Biochemist: This site poses a mixed chemical problem: its strands put greasy side chains beside acidic ones, so a binder must cover the former without stranding the charges. The target is a MORN repeat variant from Methylomagnum ishizawai, and the binder is a nanobody.

Target sequence: MRKKLANITMLLGLMLALPVRAEIWVCDYDGSWSTFGSNNKGKFTWNVFWKSKAGAGWEINGEYTDRYGRSLLDGNCNDHTCKLTQVYHSGELNGKQYFWKGNYTDETIGNAKTVNRFEGTWGATPSAGDGLWRAVATCVRK

Starting nanobody: DVQLQASGGGSVQAGGSLRLSCVASQNVSSFALVGWYRQVPGSQRERVALILGDVIKYAGSVEGRFTISRDNAKNSIYLQMNNLKPEDSAVYYCRAMREGSYWGQGTQVTVSS

Here is the predicted structure of the unmutated complex.
Amino acid sequence: MRKKLANITMLLGLMLALPVRAEIWVCDYDGSWSTFGSNNKGKFTWNVFWKSKAGAGWEINGEYTDRYGRSLLDGNCNDHTCKLTQVYHSGELNGKQYFWKGNYTDETIGNAKTVNRFEGTWGATPSAGDGLWRAVATCVRK
Amino acid sequence: DVQLQASGGGSVQAGGSLRLSCVASQNVSSFALVGWYRQVPGSQRERVALILGDVIKYAGSVEGRFTISRDNAKNSIYLQMNNLKPEDSAVYYCRAMREGSYWGQGTQVTVSS
Repeated sequence: MRKKLANITMLLGLMLALPVRAEIWVCDYDGSWSTFGSNNKGKFTWNVFWKSKAGAGWEINGEYTDRYGRSLLDGNCNDHTCKLTQVYHSGELNGKQYFWKGNYTDETIGNAKTVNRFEGTWGATPSAGDGLWRAVATCVRK
Repeated sequence: DVQLQASGGGSVQAGGSLRLSCVASQNVSSFALVGWYRQVPGSQRERVALILGDVIKYAGSVEGRFTISRDNAKNSIYLQMNNLKPEDSAVYYCRAMREGSYWGQGTQVTVSS
């Protein structure tokens, strides 16, 4: 993802804050996670909408699948850093919640296309201290 | 809001072909991602093929045998499956993503040895 263009205009006296149009990107991630001190690891897919927020922030909402089931993996990003919450809604971990932190980079590879890469940590508590994750996607702007 | 109707499944012998179709109730060109997924009982739904903008991606196990396509005039997404193998047996689901995700009801593919 690249920083969005924002058209914010403030006029003295009759100041109107023009709303920032949401910029939307759709990404298809392939990823993996591992667990500290264990051979417990896995692969996942994650399909994500990135919606721009005022300023340089992003809200992300995604559908995630690994061997334990399907889950929502959603959160917010600022300055290429994201905090995410995962909640399983199927499979043997249905109802379980996990927390993910990650940093991303992106590279423009075409008109309205990027490669987006994550690296980070995950865990059963908000500290996200139980393991590592990484993912890569091709993303297109909507 | 968006309805997806999958069809074209059936039984074939190994080496055979099937073509899956998925008809959308709304303009299929408006979706940033369209694709096909499959699921066998007891396993997770897995990605088979997708179109993301002008990028096409396949699972490694089907590359060279399966072809995804989209027909915007017919609001349809297709999966041409050639040289089918018993391990391709699954329920196949079409998917379309915009500001949310929409799934078809699934169509069964069964490949006999």

Structural biologist: All structures and binding effects here are computed, not measured. Numbering is sequential along each chain, with no antibody scheme. Changes always refer to the nanobody.

Biochemist: What does Ala32Val/Glu99Asp do to binding?

Structural biologist: Ala32 in CDR1 rests on target Val26, and Glu99 in CDR3 on target Ile24. The pair enhances predicted binding and becomes the current lead. Val32 keeps its contact, while Asp99 only grazes the target. The binder's Leu33 now reaches Val26, and its Arg98 gains a backbone hydrogen bond with target Lys142. Fuller coverage of Val26 may help, though the changes aren't separated.

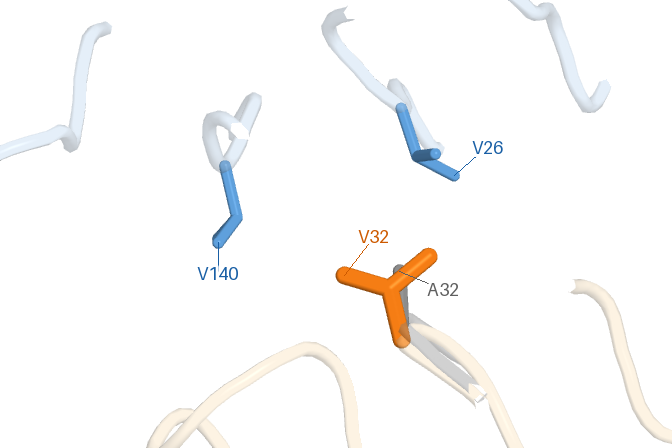
Ala32Val near target Val26 and Val140, with the old side chain gray, the new one orange and target residues blue. Throughout, dashed lines are the polar contacts of just the one model drawn; only those that persist from model to model count as bonds in the text.

Biochemist: Is Arg95Ser/Arg98Leu good or bad for binding?

Structural biologist: In CDR3, Arg95 hydrogen-bonds to target Asn47 and forms a salt bridge with target Glu63, while Arg98 has that backbone bond. The prediction is very bad, with no reliable docking. Serine lacks arginine's reach and charge, a plausible cause, but Leu98 may contribute.

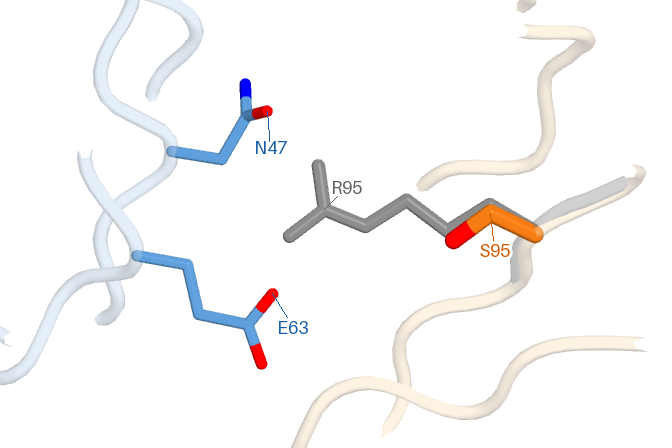
Arg95Ser overlaid on the lead's pose, near target Asn47 and Glu63.

Biochemist: Should I prioritize Leu33Phe/Leu52Trp?

Structural biologist: Both leucines lie against target Val26, and Leu52, in CDR2, also covers target Val140. No, predicted binding falls sharply. No trustworthy complex emerges; perhaps two aromatic rings are too bulky here.

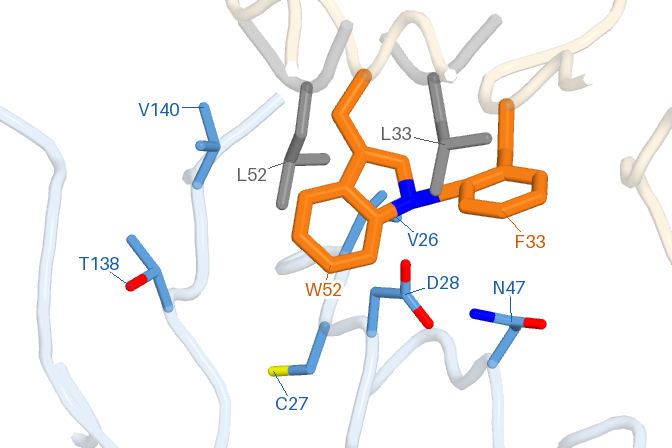
Leu33Phe/Leu52Trp near target Val26, Thr138 and Val140.

Biochemist: Does Leu33Ile/Leu52Lys improve recognition?

Structural biologist: These are the same leucines over the target's valines. No, predicted recognition is much worse, and the binder's placement is uncertain. Lysine would bring charge onto a greasy patch, and isoleucine's branching may also fit poorly.

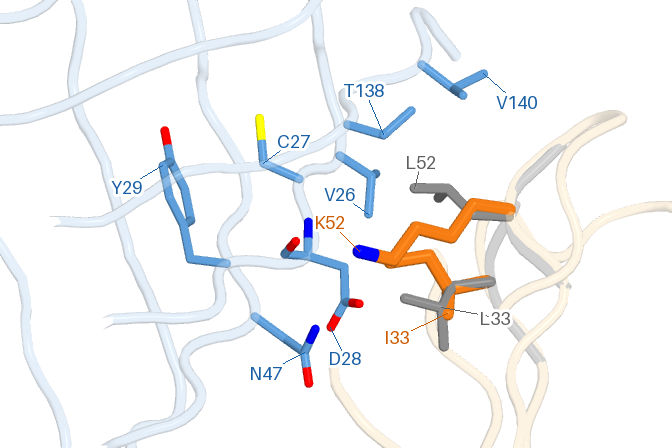
Leu33Ile/Leu52Lys overlaid on the lead's pose, near target Val26 and Val140.

Biochemist: How does Ser30Asp/Ser101Leu affect binding?

Structural biologist: Ser30 in CDR1 has no stable contact, and Ser101 in CDR3 just brushes target Glu63. Predicted binding improves greatly, making this the current lead. Leu101 packs against target Asn47 and Phe49, while Asp30 still finds no steady partner. The binder's Val32, Leu52 and Met97 also gain target Lys142, Thr138 and Val48, respectively. Covering the aromatic ring with leucine is the likelier cause, although neither change appears alone.

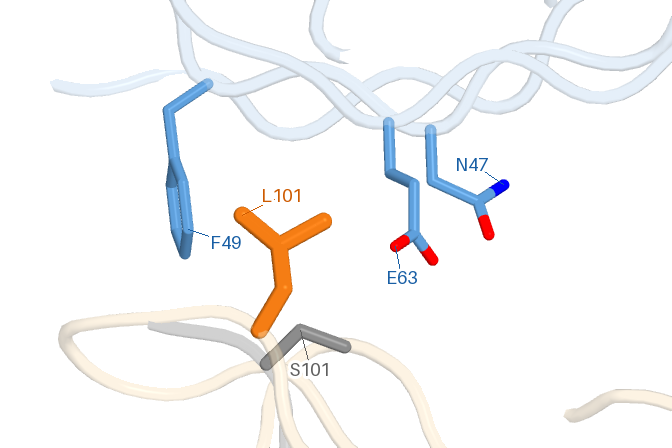
Ser101Leu near target Asn47, Phe49 and Glu63.

Biochemist: Good or bad: Gly53Tyr/Arg95Ser?

Structural biologist: Gly53 in CDR2 skims target Val140, and Arg95 holds target Asn47 and Glu63. Very bad, by prediction, with no dependable pose. Both variants carrying Ser95 fare badly, which suggests the arginine matters, but tyrosine could also crowd the loop.

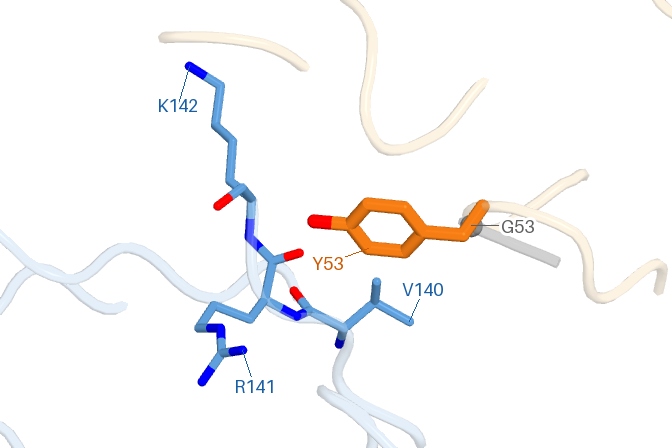
Gly53Tyr overlaid on the lead's pose, near target Val140, Arg141 and Lys142.

Biochemist: Is Lys57Tyr/Met97Phe worth prioritizing?

Structural biologist: Lys57 in CDR2 binds the carboxylate and backbone of target Asp28. Met97 in CDR3 lies among target Val26, Asn47, Val48 and Phe49. No, expected binding drops steeply, and the docking is unresolved. Tyrosine cannot keep the salt bridge, and a rigid ring may not fit where flexible methionine does.

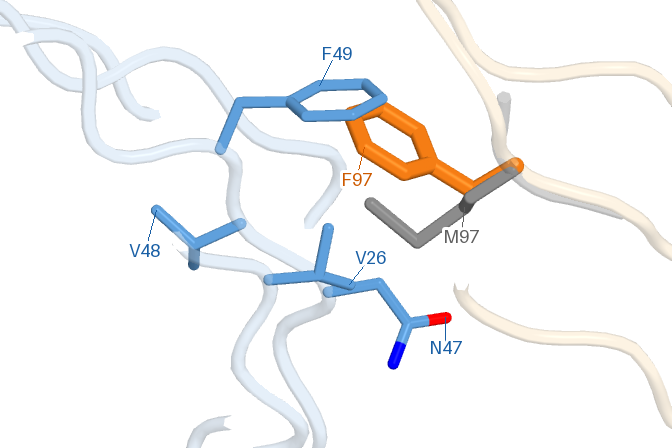
Met97Phe overlaid on the lead's pose, near target Val26, Asn47, Val48 and Phe49.

Biochemist: Is the target better recognized with Leu33Val/Leu50Lys?

Structural biologist: Leu33 touches target Val26, and Leu50 in CDR2 leans on target Asp28. No, modelled recognition is far poorer. Lysine beside an acid sounds attractive, but no convincing complex forms, so the cause is unclear. Valine may be too short.

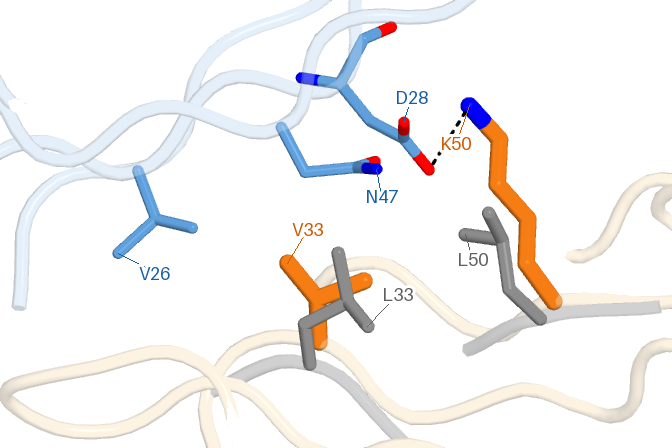
Leu33Val/Leu50Lys near target Val26, Asp28 and Asn47.

Biochemist: Explain what Leu50Lys/Leu52Gln does.

Structural biologist: Leu50 meets target Asp28, while Leu52 spans target Val26, Thr138 and Val140. The pair severely impairs predicted binding. Yet Lys50 forms a salt bridge with Asp28, and Gln52 hydrogen-bonds to the backbone of Val26 and Thr138. Meanwhile, the binder's Leu33 shifts from Val26 to Asp28, and its Gln44 loses target Arg67 and Gly69. The new polar bonds probably don't repay the cost of shedding water and losing hydrophobic cover.

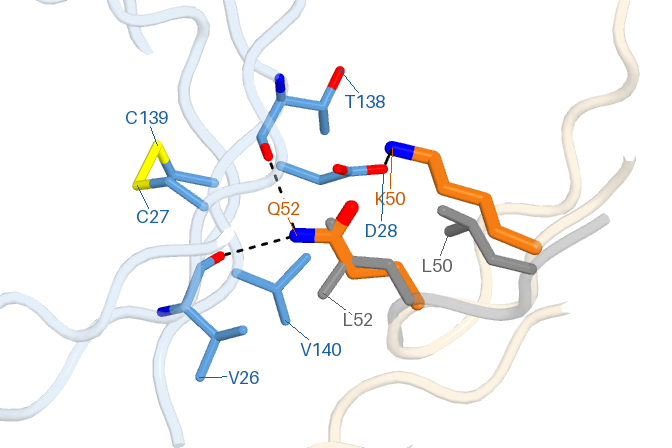
Leu50Lys/Leu52Gln near target Val26, Asp28, Thr138 and Val140.

Biochemist: Would Leu52Gly/Lys57Arg be good or bad?

Structural biologist: Leu52 covers the target's valine patch, and Lys57 pairs with target Asp28. The prediction is very bad, with no settled placement. Arginine preserves the charge, so I suspect the gap left by glycine, without being able to clear Arg57.

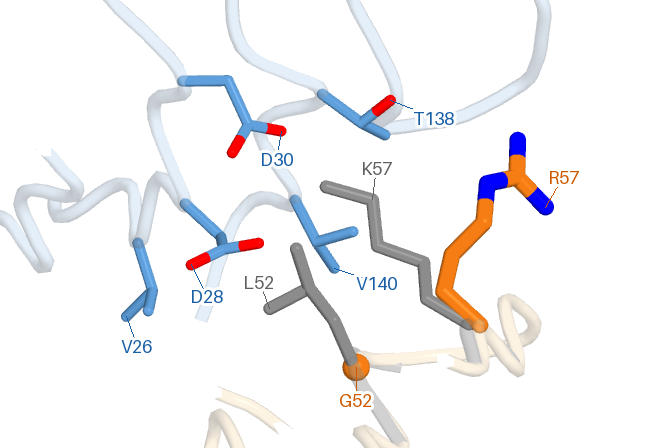
Leu52Gly/Lys57Arg overlaid on the lead's pose, near target Val26, Asp28 and Val140.

Biochemist: Should Leu50Lys/Gly100Ile be a priority?

Structural biologist: Leu50 sits against target Asp28, and Gly100 in CDR3 grazes target Phe49. No, computed binding falls a long way, without a credible pose. Lys50 has now done badly with three different partners. It may crowd positive charge beside the binder's Arg47 and Lys57, which already engage Asp28, though isoleucine could also strain CDR3.

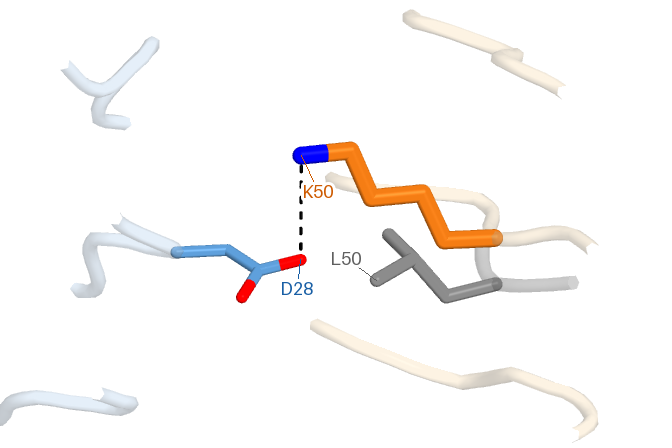
Leu50Lys beside target Asp28.

Biochemist: Does Arg98Ser/Gly100Ser confer better recognition?

Structural biologist: Arg98 has its backbone bond with target Lys142, and Gly100 makes only glancing contact with target Phe49. Yes, predicted recognition improves, and this becomes the current lead. Ser98 packs against Lys142, Ser100 still only skims Phe49, and the binder's Asp99 settles onto target Ile24. Removing a positive charge near lysine may help, as may a less flexible loop.

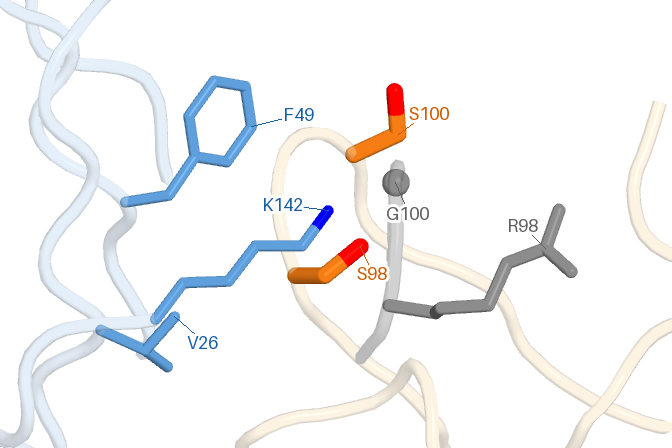
Arg98Ser/Gly100Ser near target Val26, Phe49 and Lys142.

Biochemist: What is the effect of Met97Arg/Leu101Val?

Structural biologist: Met97 contacts target Val26, Asn47 and Val48; Leu101 contacts target Asn47, Phe49 and Gly62. Predicted binding is greatly impaired, and the pose is unreliable. Adding charge to this largely nonpolar patch while shortening a neighboring side chain probably spoils the packing.

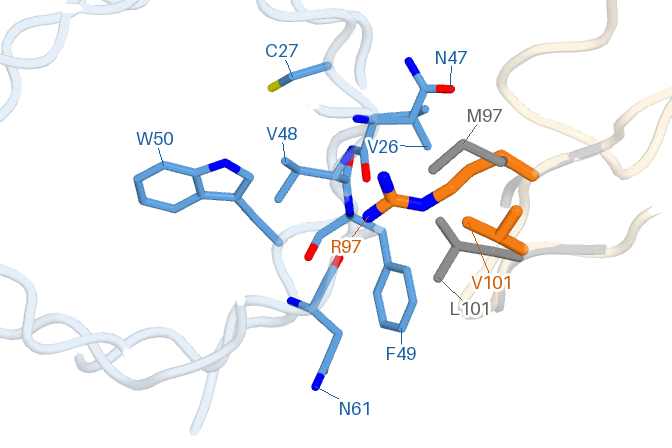
Met97Arg/Leu101Val overlaid on the lead's pose, near target Val26, Asn47, Val48 and Phe49.

Biochemist: Is Ser98Gln/Ser100Asp good or bad?

Structural biologist: Ser98 rests on target Lys142, and Ser100 brushes target Phe49. Bad for predicted binding. Gln98 only grazes those two residues, Asp100 remains peripheral, and the binder's Asp99 loses target Ile24. The loop tip may sit closer with small, neutral residues flanking Asp99.

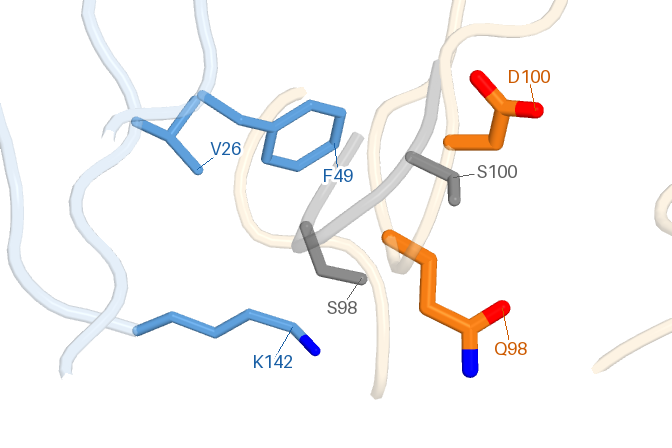
Ser98Gln/Ser100Asp near target Val26, Phe49 and Lys142.

Biochemist: Would you prioritize Asp30Arg/Met97His?

Structural biologist: The binder's Asp30 now lightly touches target Lys142, and Met97 lies on target Val26, Asn47 and Val48. No, expected binding falls markedly. Arg30 remains marginal. His97 keeps Val26 but trades the other two for target Phe49, which the binder's Leu101 loses, and its Leu52 leaves target Thr138. Histidine seems to disturb the packing, and arginine near Lys142 might add repulsion.

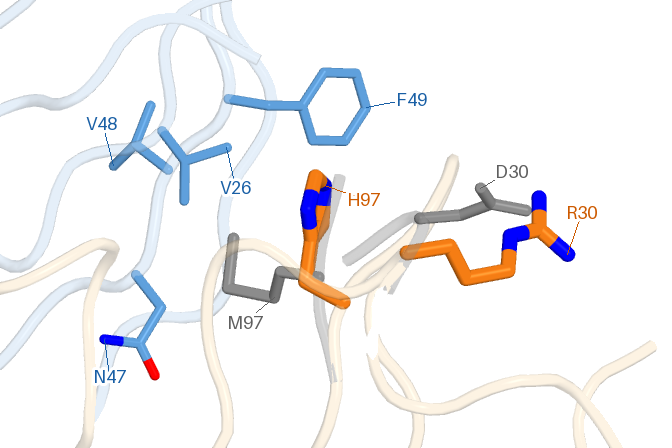
Asp30Arg/Met97His, with target Val26, Asn47, Val48 and Phe49.

Biochemist: Does recognition improve with Val32Ala/Asp99Asn?

Structural biologist: Val32 now reaches target Val26, Val140 and Lys142, while Asp99 rests on target Ile24. No, predicted recognition worsens greatly. Ala32 retains only Val26, and Asn99 makes just glancing contacts. Valine's extra methyl groups probably matter, though losing a negative charge near Lys142 may too.

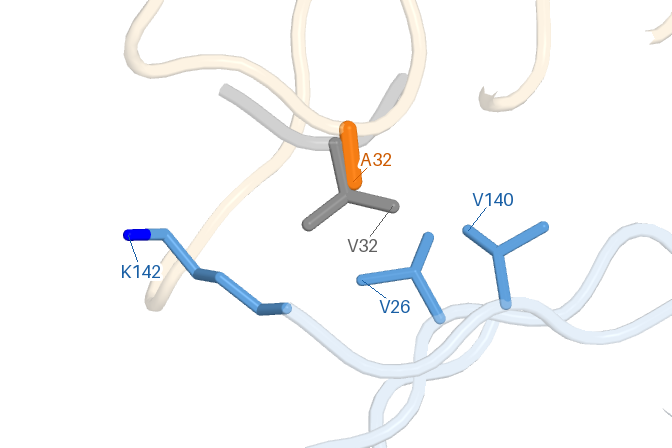
Val32Ala near target Val26, Val140 and Lys142.

Biochemist: What does Val32Leu/Lys57Ile do?

Structural biologist: Val32 sits between the target's valines and Lys142, and Lys57 forms its salt bridge with target Asp28. Modelled binding is heavily impaired, with no clear docking. Leucine may overfill the space, and isoleucine cannot pair with the acid; either could be responsible.

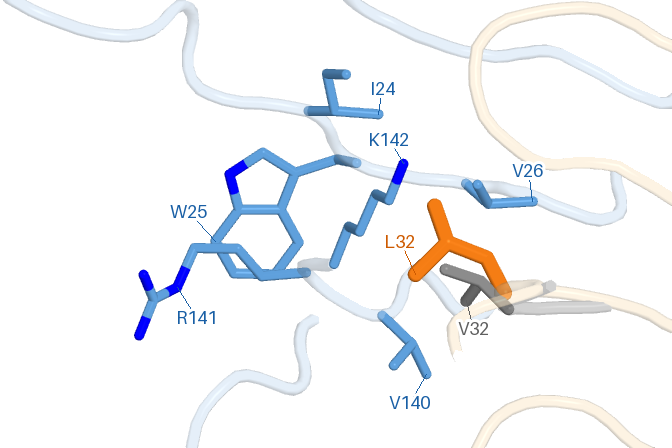
Val32Leu overlaid on the lead's pose, near target Val26, Val140 and Lys142.

Biochemist: Good or bad for binding: Ser100Asp/Leu101Val?

Structural biologist: Ser100 skims target Phe49, and Leu101 covers target Asn47, Phe49 and Gly62. Very bad, the prediction says. Asp100 stays peripheral, and Val101 keeps only Phe49, although the binder's Arg95 regains packing on Asn47. Valine's shorter reach is a likely cost, but Asp100 also appeared in an earlier weaker variant.

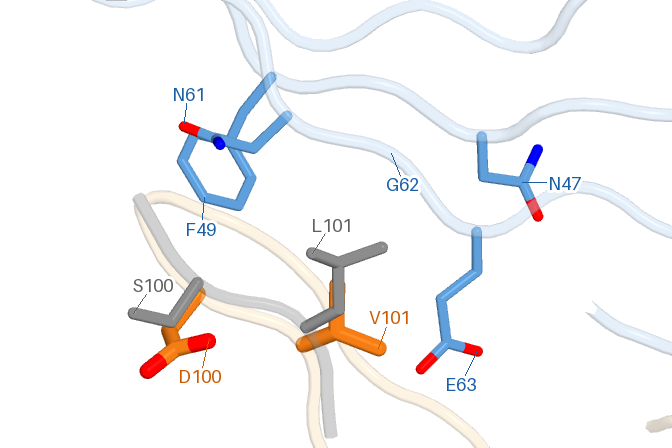
Ser100Asp/Leu101Val near target Asn47, Phe49, Gly62 and Glu63.

Biochemist: Which design is best overall?

Structural biologist: The one carrying Ser30Asp/Ala32Val/Arg98Ser/Glu99Asp/Gly100Ser/Ser101Leu. It is predicted to bind far better than the start, with a confidently modelled interface.

Final nanobody: DVQLQASGGGSVQAGGSLRLSCVASQNVSDFVLVGWYRQVPGSQRERVALILGDVIKYAGSVEGRFTISRDNAKNSIYLQMNNLKPEDSAVYYCRAMSDSLYWGQGTQVTVSS

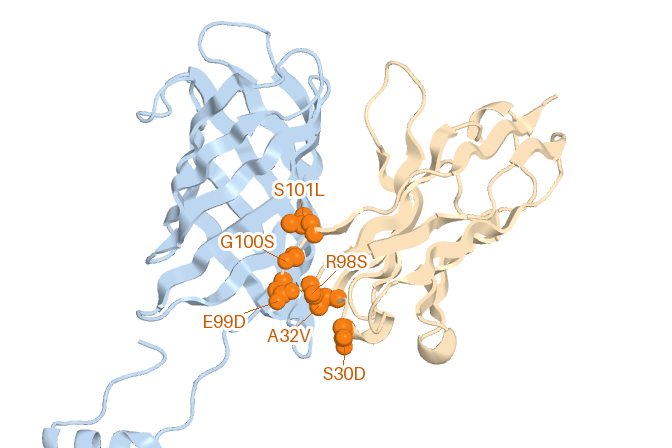
The final complex, with the target pale blue, the binder pale orange and side chains differing from the start as orange spheres.

Biochemist: So what does this target want from a binder?

Structural biologist: The predictions favor two patches of closely fitted, nonaromatic hydrophobic side chains. The binder's Val32, Leu33 and Leu52 cover the surface around target Val26 and Val140, while its Met97 and Leu101 cover target Asn47 through Phe49.

Around them, the predictions favor keeping charged partners: binder Arg95 for target Glu63, and binder Arg47 and Lys57 for target Asp28. Binder Arg47 also pairs with target Asp30, Asp54 with target Lys113, and Tyr37 and Trp103 hydrogen-bond to target Asn47 and Glu63, though those four binder positions are never varied. At the CDR3 tip, serines flanking Asp99 fare best.

The predictions argue against rings, charges or shorter side chains in the hydrophobic patches, lysine at binder position 50 and aspartate at 100. Since every change comes paired, these preferences are inferences, but even a new salt bridge does not rescue predicted binding when the hydrophobic cover is disturbed.